# Nanobody recognition of the anti-sigma F factor antagonist

A serine at the start of a helix was the most distinctive residue of the site examined on the anti-sigma F factor antagonist from Bacillota. In this protein family, its phosphorylation helps to regulate sporulation.

The target sequence was: MILKTERQGANLIVFIDGELDLETAPLFKETIEKKLNQYESVRHLILDLEKVSFIDSSGLGAILGRYKRLSGQGGKISAIKVSQPVKRIFELSGLLKVVKIYENRQQALDNK

The starting nanobody was: EVQLVESGGRLVRTGGSLRLSCAASGFTSRIIVMGWFRQAPGKEREVVAAIIPGVDYTWHADSVKGRFTISRDNAKNTVYLQMNSLKPEDTAVYYCAALAWGPDGRDIIVYWGQGTQVTVSS

All structures, and every judgment that binding rose, fell or held, were computed rather than measured. Numbering runs sequentially along each chain, not by an antibody scheme, and residues belong to the nanobody unless assigned to the target.

In the starting model, CDR2 lay across the serine, target S57, and the helix carrying target L60 and L64. CDR3 covered target F54, P85, I89 and L92, while CDR1 bridged the two regions. Each variant was built on and compared with the best design so far, termed the reference.

## The hydrophobic face around target L60 and I89

The I52->F variant looked, by prediction, like a far worse binder than the reference. I52 had rested against target S57 and L60, whereas the variant could not be placed reliably. A phenyl ring was probably too bulky for a space that suited a branched aliphatic side chain.

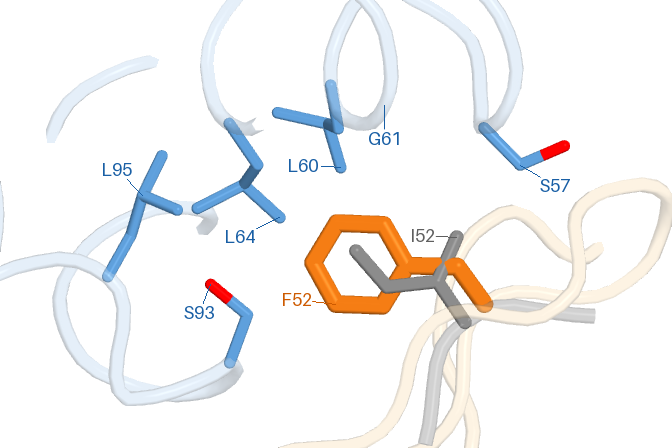
I52->F is shown beside target S57, L60 and S93, with the old side chain gray, the new one orange and target residues blue. Each close-up shows one of several predicted models, with close polar atoms joined by dashes; the text follows the consensus of the predictions, so the two can differ.

I32->T/R106->A made essentially no difference to predicted complex formation and was not retained. Threonine, β-branched like isoleucine, preserved the contacts with target D56, L60 and I89, suggesting that a smaller residue of similar shape sufficed. Position 106 only grazed target P85, whether arginine or alanine.

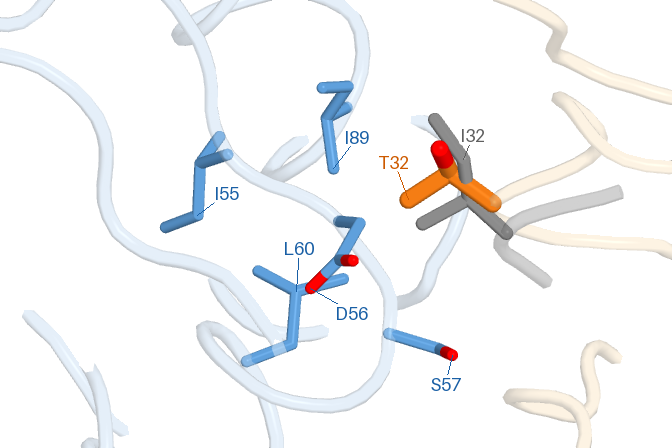
I32->T is shown among target D56, L60 and I89.

Y57->L/L99->Y/R106->K, when placed in the reference, shifted predicted binding unfavorably. It removed an aromatic ring from beside target L64 and introduced one where L99 had met target I89 and L92. Either seemed a likelier cause than the conservative, peripheral lysine, but no dependable complex emerged to distinguish them.

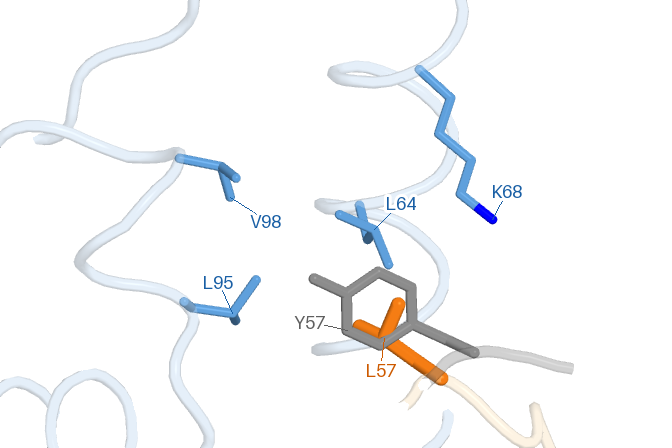
Y57->L is shown near target L64 and L95.

Computed affinity following P53->L/L99->N/V110->R turned out lower, and the binding geometry was uncertain. The P53 backbone had hydrogen-bonded to target S57, L99 had covered target I89 and L92, and V110 had skirted target R88 and L92. A polar amide on that hydrophobic patch, or a positive charge near target R88, could have contributed.

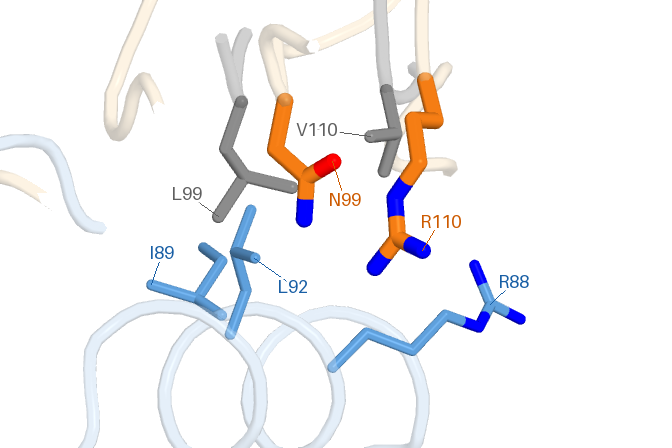
L99->N/V110->R is shown with target R88, I89 and L92.

Incorporating I32->L/G54->D/L99->A was predicted to reduce affinity and yielded no well-defined complex. Leucine changed the branching beside target L60, and alanine removed most of the side chain that had reached target I89 and L92. G54 had made no stable contact, although aspartate might have restricted the loop. These effects could not be separated.

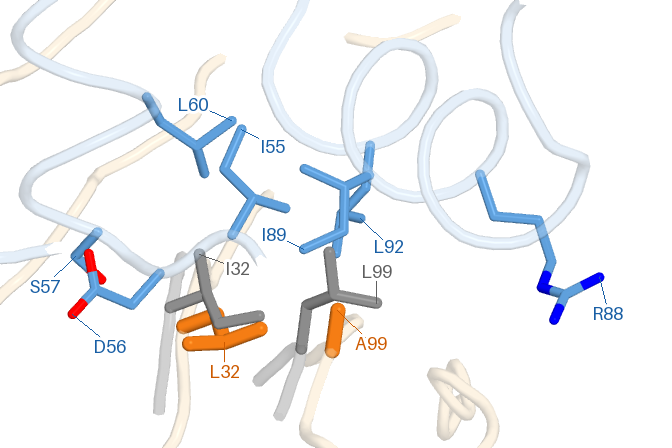
I32->L/L99->A is shown with target D56, L60, I89 and L92.

## The aromatic residues of CDR2 and CDR3 and their surroundings

The Y57->F variant looked like a better binder in the model and became the reference. Tyrosine had contacted target L64; phenylalanine kept that contact and also reached target G94 and L95. Losing the hydroxyl probably let the ring settle closer to this nonpolar surface.

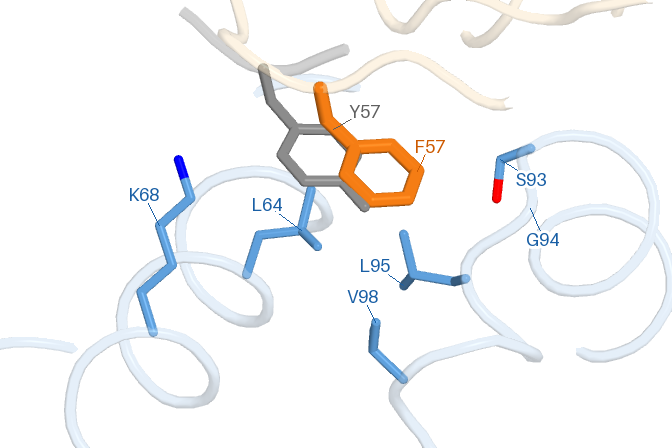
Y57->F is shown beside target L64, G94 and L95.

For F57->M/R106->Y, the predicted consequence for complex formation was a large loss, with no trustworthy placement on the target. Flexible methionine may have substituted poorly for a flat ring against target L64, G94 and L95. R106 had merely brushed target P85, but an effect of tyrosine there could not be excluded.

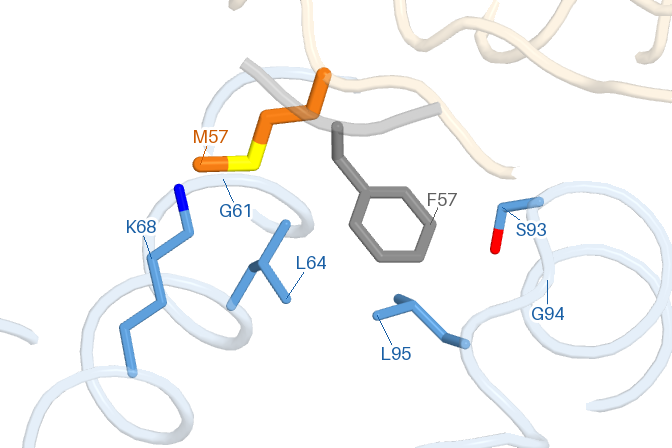
F57->M is shown with target L64, G94 and L95.

W101->I, introduced alone into the reference, shifted predicted binding sharply for the worse and left the complex unresolved. Tryptophan had lain among target F54, P85 and I89 while hydrogen-bonding to the backbone of target I55. Isoleucine offers neither the broad face nor the NH donor of an indole, which plausibly explained the loss.

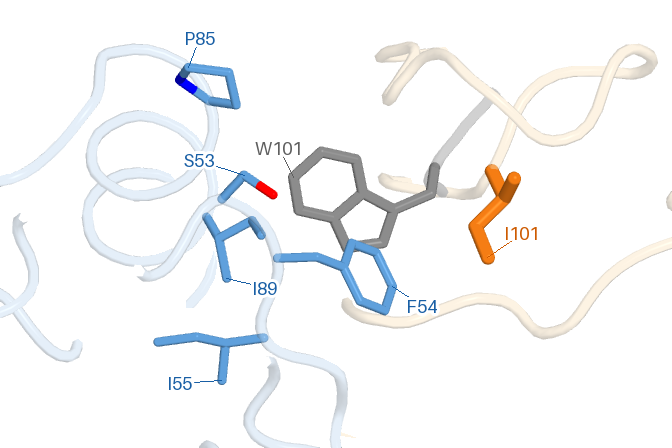
W101->I is shown among target F54, I55, P85 and I89.

Modelled affinity following P53->V/F57->Y turned out far lower. P53 had only lightly touched target S57 in this reference, and tyrosine restored the hydroxyl near target L64, G94 and L95. The variant thus undid an earlier gain, but without a reliable structure the size of the loss remained unexplained.

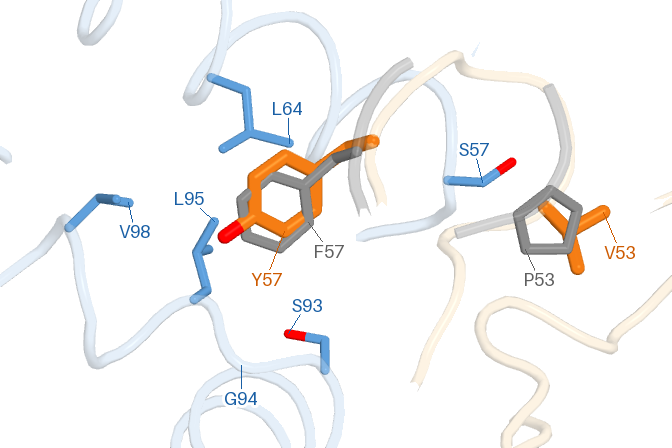
P53->V/F57->Y is shown with target S57, L64 and L95.

Incorporating I32->S/V33->Y/R106->V was expected to reduce affinity greatly, and no convincing bound arrangement was found. Serine withdrew nonpolar surface from target L60 and I89, while tyrosine may have overcrowded the spot where V33 had met target S93. The share of the peripheral valine, near target P85, was unknown.

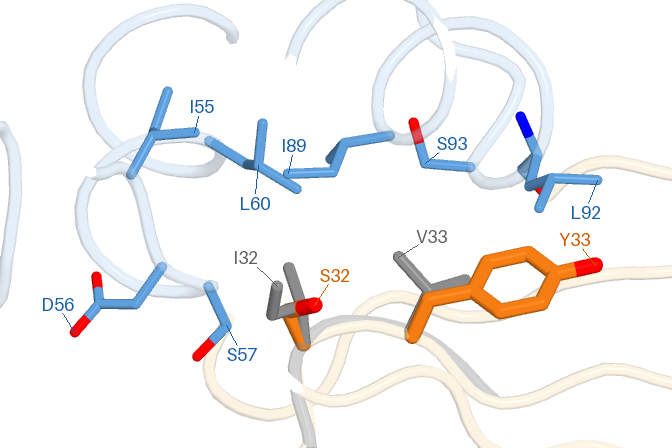
I32->S/V33->Y, superimposed on the earlier design's pose, is shown with target L60, I89 and S93.

## The rims at target K97 and F54

The W59->T variant was modelled as a better binder and was carried forward. Threonine retained the contacts with target G94 and K97. Nearby, target K97 exchanged a salt bridge with binder D62 for a hydrogen bond to the backbone of binder H60, a rearrangement that the smaller side chain may have permitted.

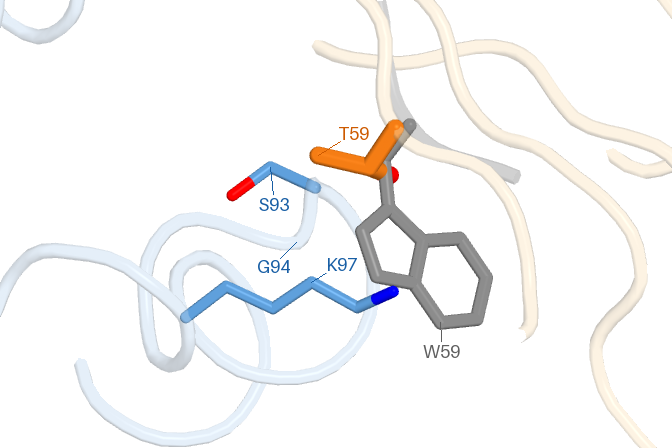
W59->T is shown beside target S93, G94 and K97.

I32->V/G105->R brought a predicted gain in complex formation, and both replacements entered the reference. Valine kept the contacts with target D56, L60 and I89. Whereas glycine had scarcely reached target S53 and F54, arginine lay against target F54 and formed a salt bridge with target E19. The P53 backbone also regained its hydrogen bond to target S57, although F37, T59 and L99 lost contact with target L92, K97 and I89, respectively. The new charge pair was a plausible source of the gain, but was not tested alone.

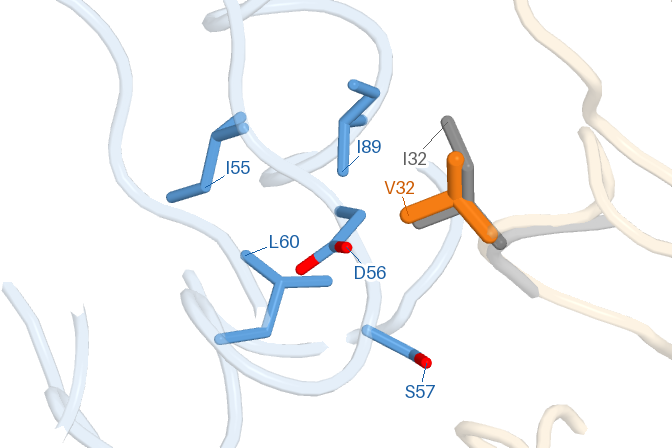
I32->V is shown among target D56, L60 and I89.

T59->W, when placed in this reference, shifted computed binding unfavorably. Tryptophan touched target G94 and K97, but the hydrogen bond from T59 to the backbone of target S93 disappeared, as did that between the H60 backbone and target K97. In this setting, the polar interactions appeared to be worth more than the added bulk.

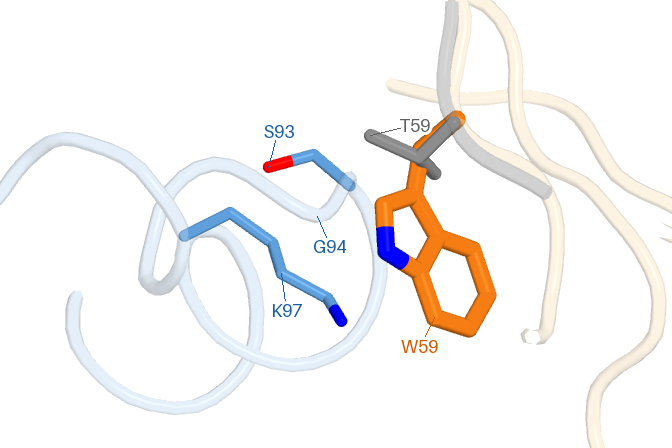
T59->W is shown with target S93, G94 and K97.

## CDR3 along the helix from target P85 to L92

Predicted affinity following V33->Q/W101->M/I108->L turned out far lower, with no credible docking geometry. Methionine could not reproduce the indole's hydrogen bond to target I55, consistent with the earlier loss at position 101. However, a longer polar residue beside target S93 and altered branching against target P85 and I89 might also have contributed.

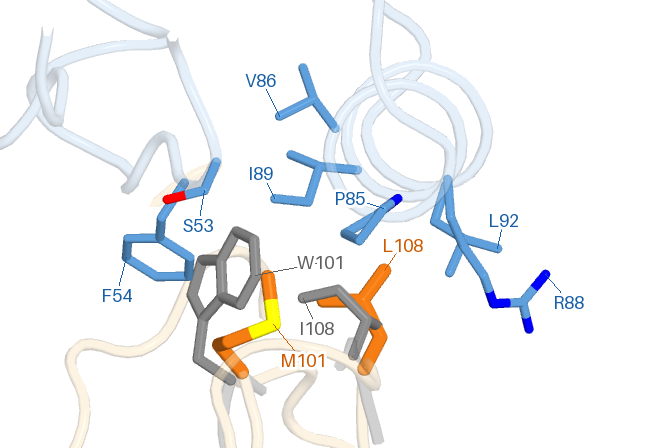
W101->M/I108->L is shown with target F54, P85 and I89.

Incorporating T59->W/I108->P/V110->M was predicted to boost affinity, and this variant became the reference. Proline kept the contacts of I108 with target P85 and I89 and added target R88, to which its backbone also hydrogen-bonded. V110 had hardly reached target R88, whereas methionine lay against target L92. W59 gave up threonine's hydrogen bond to target S93 for one to the backbone of target L92, and touched target G94 and K97.

Elsewhere, V33 and F37 gained target L92 and L99 regained target I89, while V32, A50 and F57 lost target L60, S93 and L95, respectively. Because T59->W alone had been unfavorable, the CDR3 replacements probably either outweighed its cost or changed how it fitted.

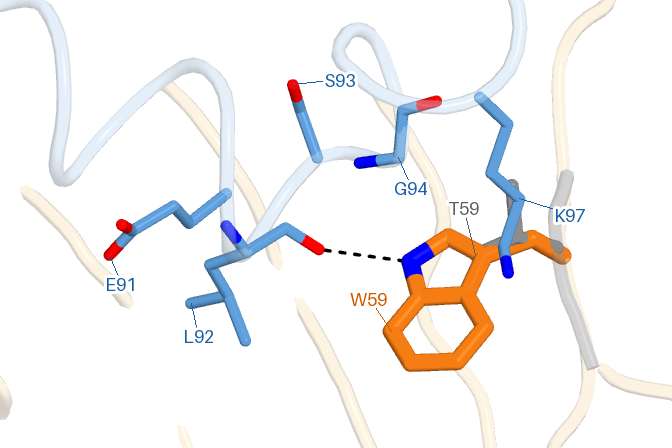
T59->W is shown beside target L92, G94 and K97.

## The loops on either side of target S57

The V55->I/F57->Y variant looked like neither a better nor a worse binder in the model and was not adopted. Position 55 still met target G61, and position 57 still met target L64 and G94. A50 gained target L92 as V32 lost target I89. The hydroxyl may have mattered less now that F57 no longer reached target L95, or isoleucine may have offset it.

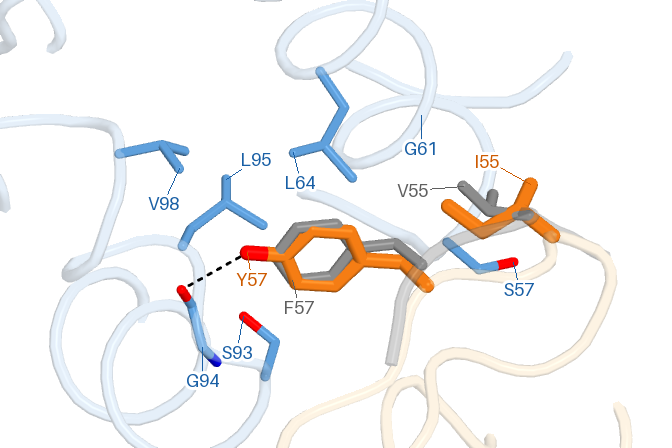
V55->I/F57->Y is shown with target G61, L64 and G94.

For P53->V/T58->S/D107->E, the computed consequence for complex formation was a gain, and all three replacements were kept. Their own contacts did not explain it: position 53 retained its backbone hydrogen bond to target S57, position 58 still lacked a stable contact, and position 107 remained marginal to target P85. However, V32 gained target S57 and L60, and A50 gained target L92, suggesting that the loops had resettled. Valine at 53 had earlier accompanied a large loss, so its effect probably depended on the surrounding sequence.

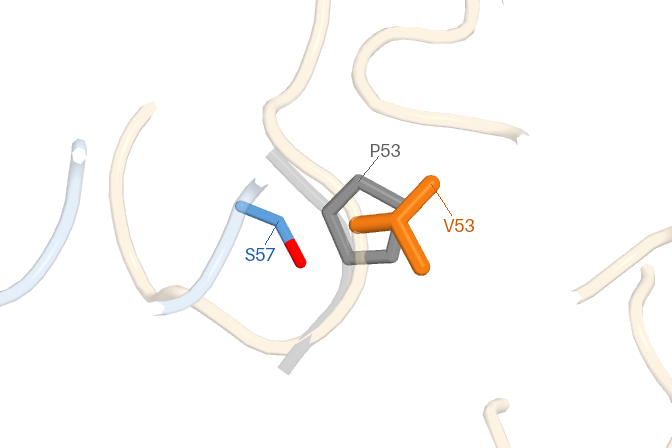
P53->V is shown beside target S57.

W59->V/W101->F/P108->Y, when placed in the reference, shifted predicted binding very unfavorably and moved the nanobody on the target. Valine kept target G94 and K97 but lost the hydrogen bond to target L92. F101 met target F54 and D56, abandoning target P85 and I89. Y108 left target P85 and R88, lay against target F54 and I89, and took over the hydrogen bond to target I55. V32 also lost target L60 and I89, and V33 lost target L92. Dividing tryptophan's role between two rings apparently came at the expense of the central packing.

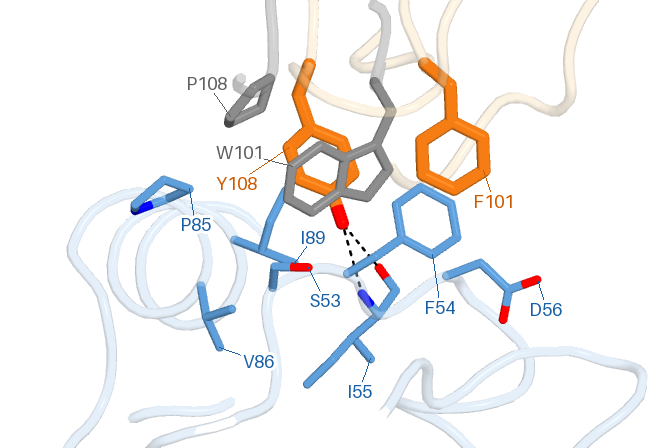
W101->F/P108->Y is shown with target F54, I55, D56 and I89.

## The interface as a whole

The best design overall was the reference established by P53->V/T58->S/D107->E, which also carried I32->V, Y57->F, G105->R, I108->P and V110->M. It was predicted to bind far better than the starting nanobody, through a confidently modelled interface.

Its sequence was: EVQLVESGGRLVRTGGSLRLSCAASGFTSRIVVMGWFRQAPGKEREVVAAIIVGVDFSWHADSVKGRFTISRDNAKNTVYLQMNSLKPEDTAVYYCAALAWGPDRREPIMYWGQGTQVTVSS

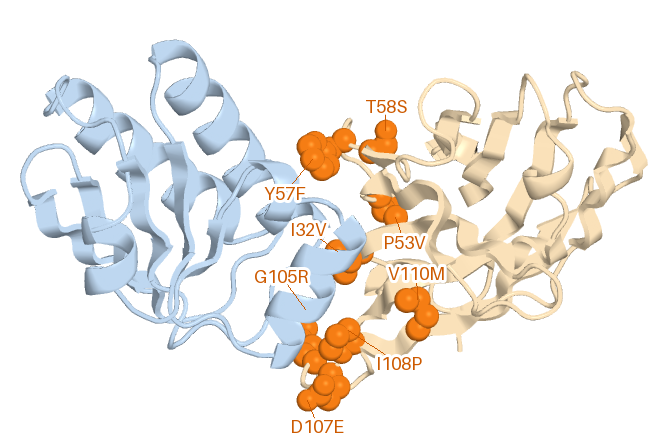
The whole final complex is shown with the target pale blue, the binder pale orange and side chains that differ from the start as orange spheres.

The predictions favored a closely fitted hydrophobic center. Compact residues at 32, 33 and 52 covered target L60, I89 and S93, while L99, P108 and M110, supported by F37 and A50, lined the helix bearing target R88 and L92. Tryptophan was preferred at 101, where it combined broad packing with a hydrogen bond to the backbone of target I55; every variant lacking it fared far worse. Position 57 favored an aromatic ring against target L64, preferably phenylalanine.

Around this center, the favored designs placed R105 beside target E19 and offered backbone hydrogen bonds from positions 53 and 108 to target S57 and R88, respectively. The choice of side chain at 53, and between threonine and tryptophan at 59, appeared to depend on context. The predictions argued most directly against a bulky ring at 52 and removal of the indole at 101. Less certainly, because these replacements came in combination, they also disfavored large residues at 33 and small, polar or aromatic substitutes for L99.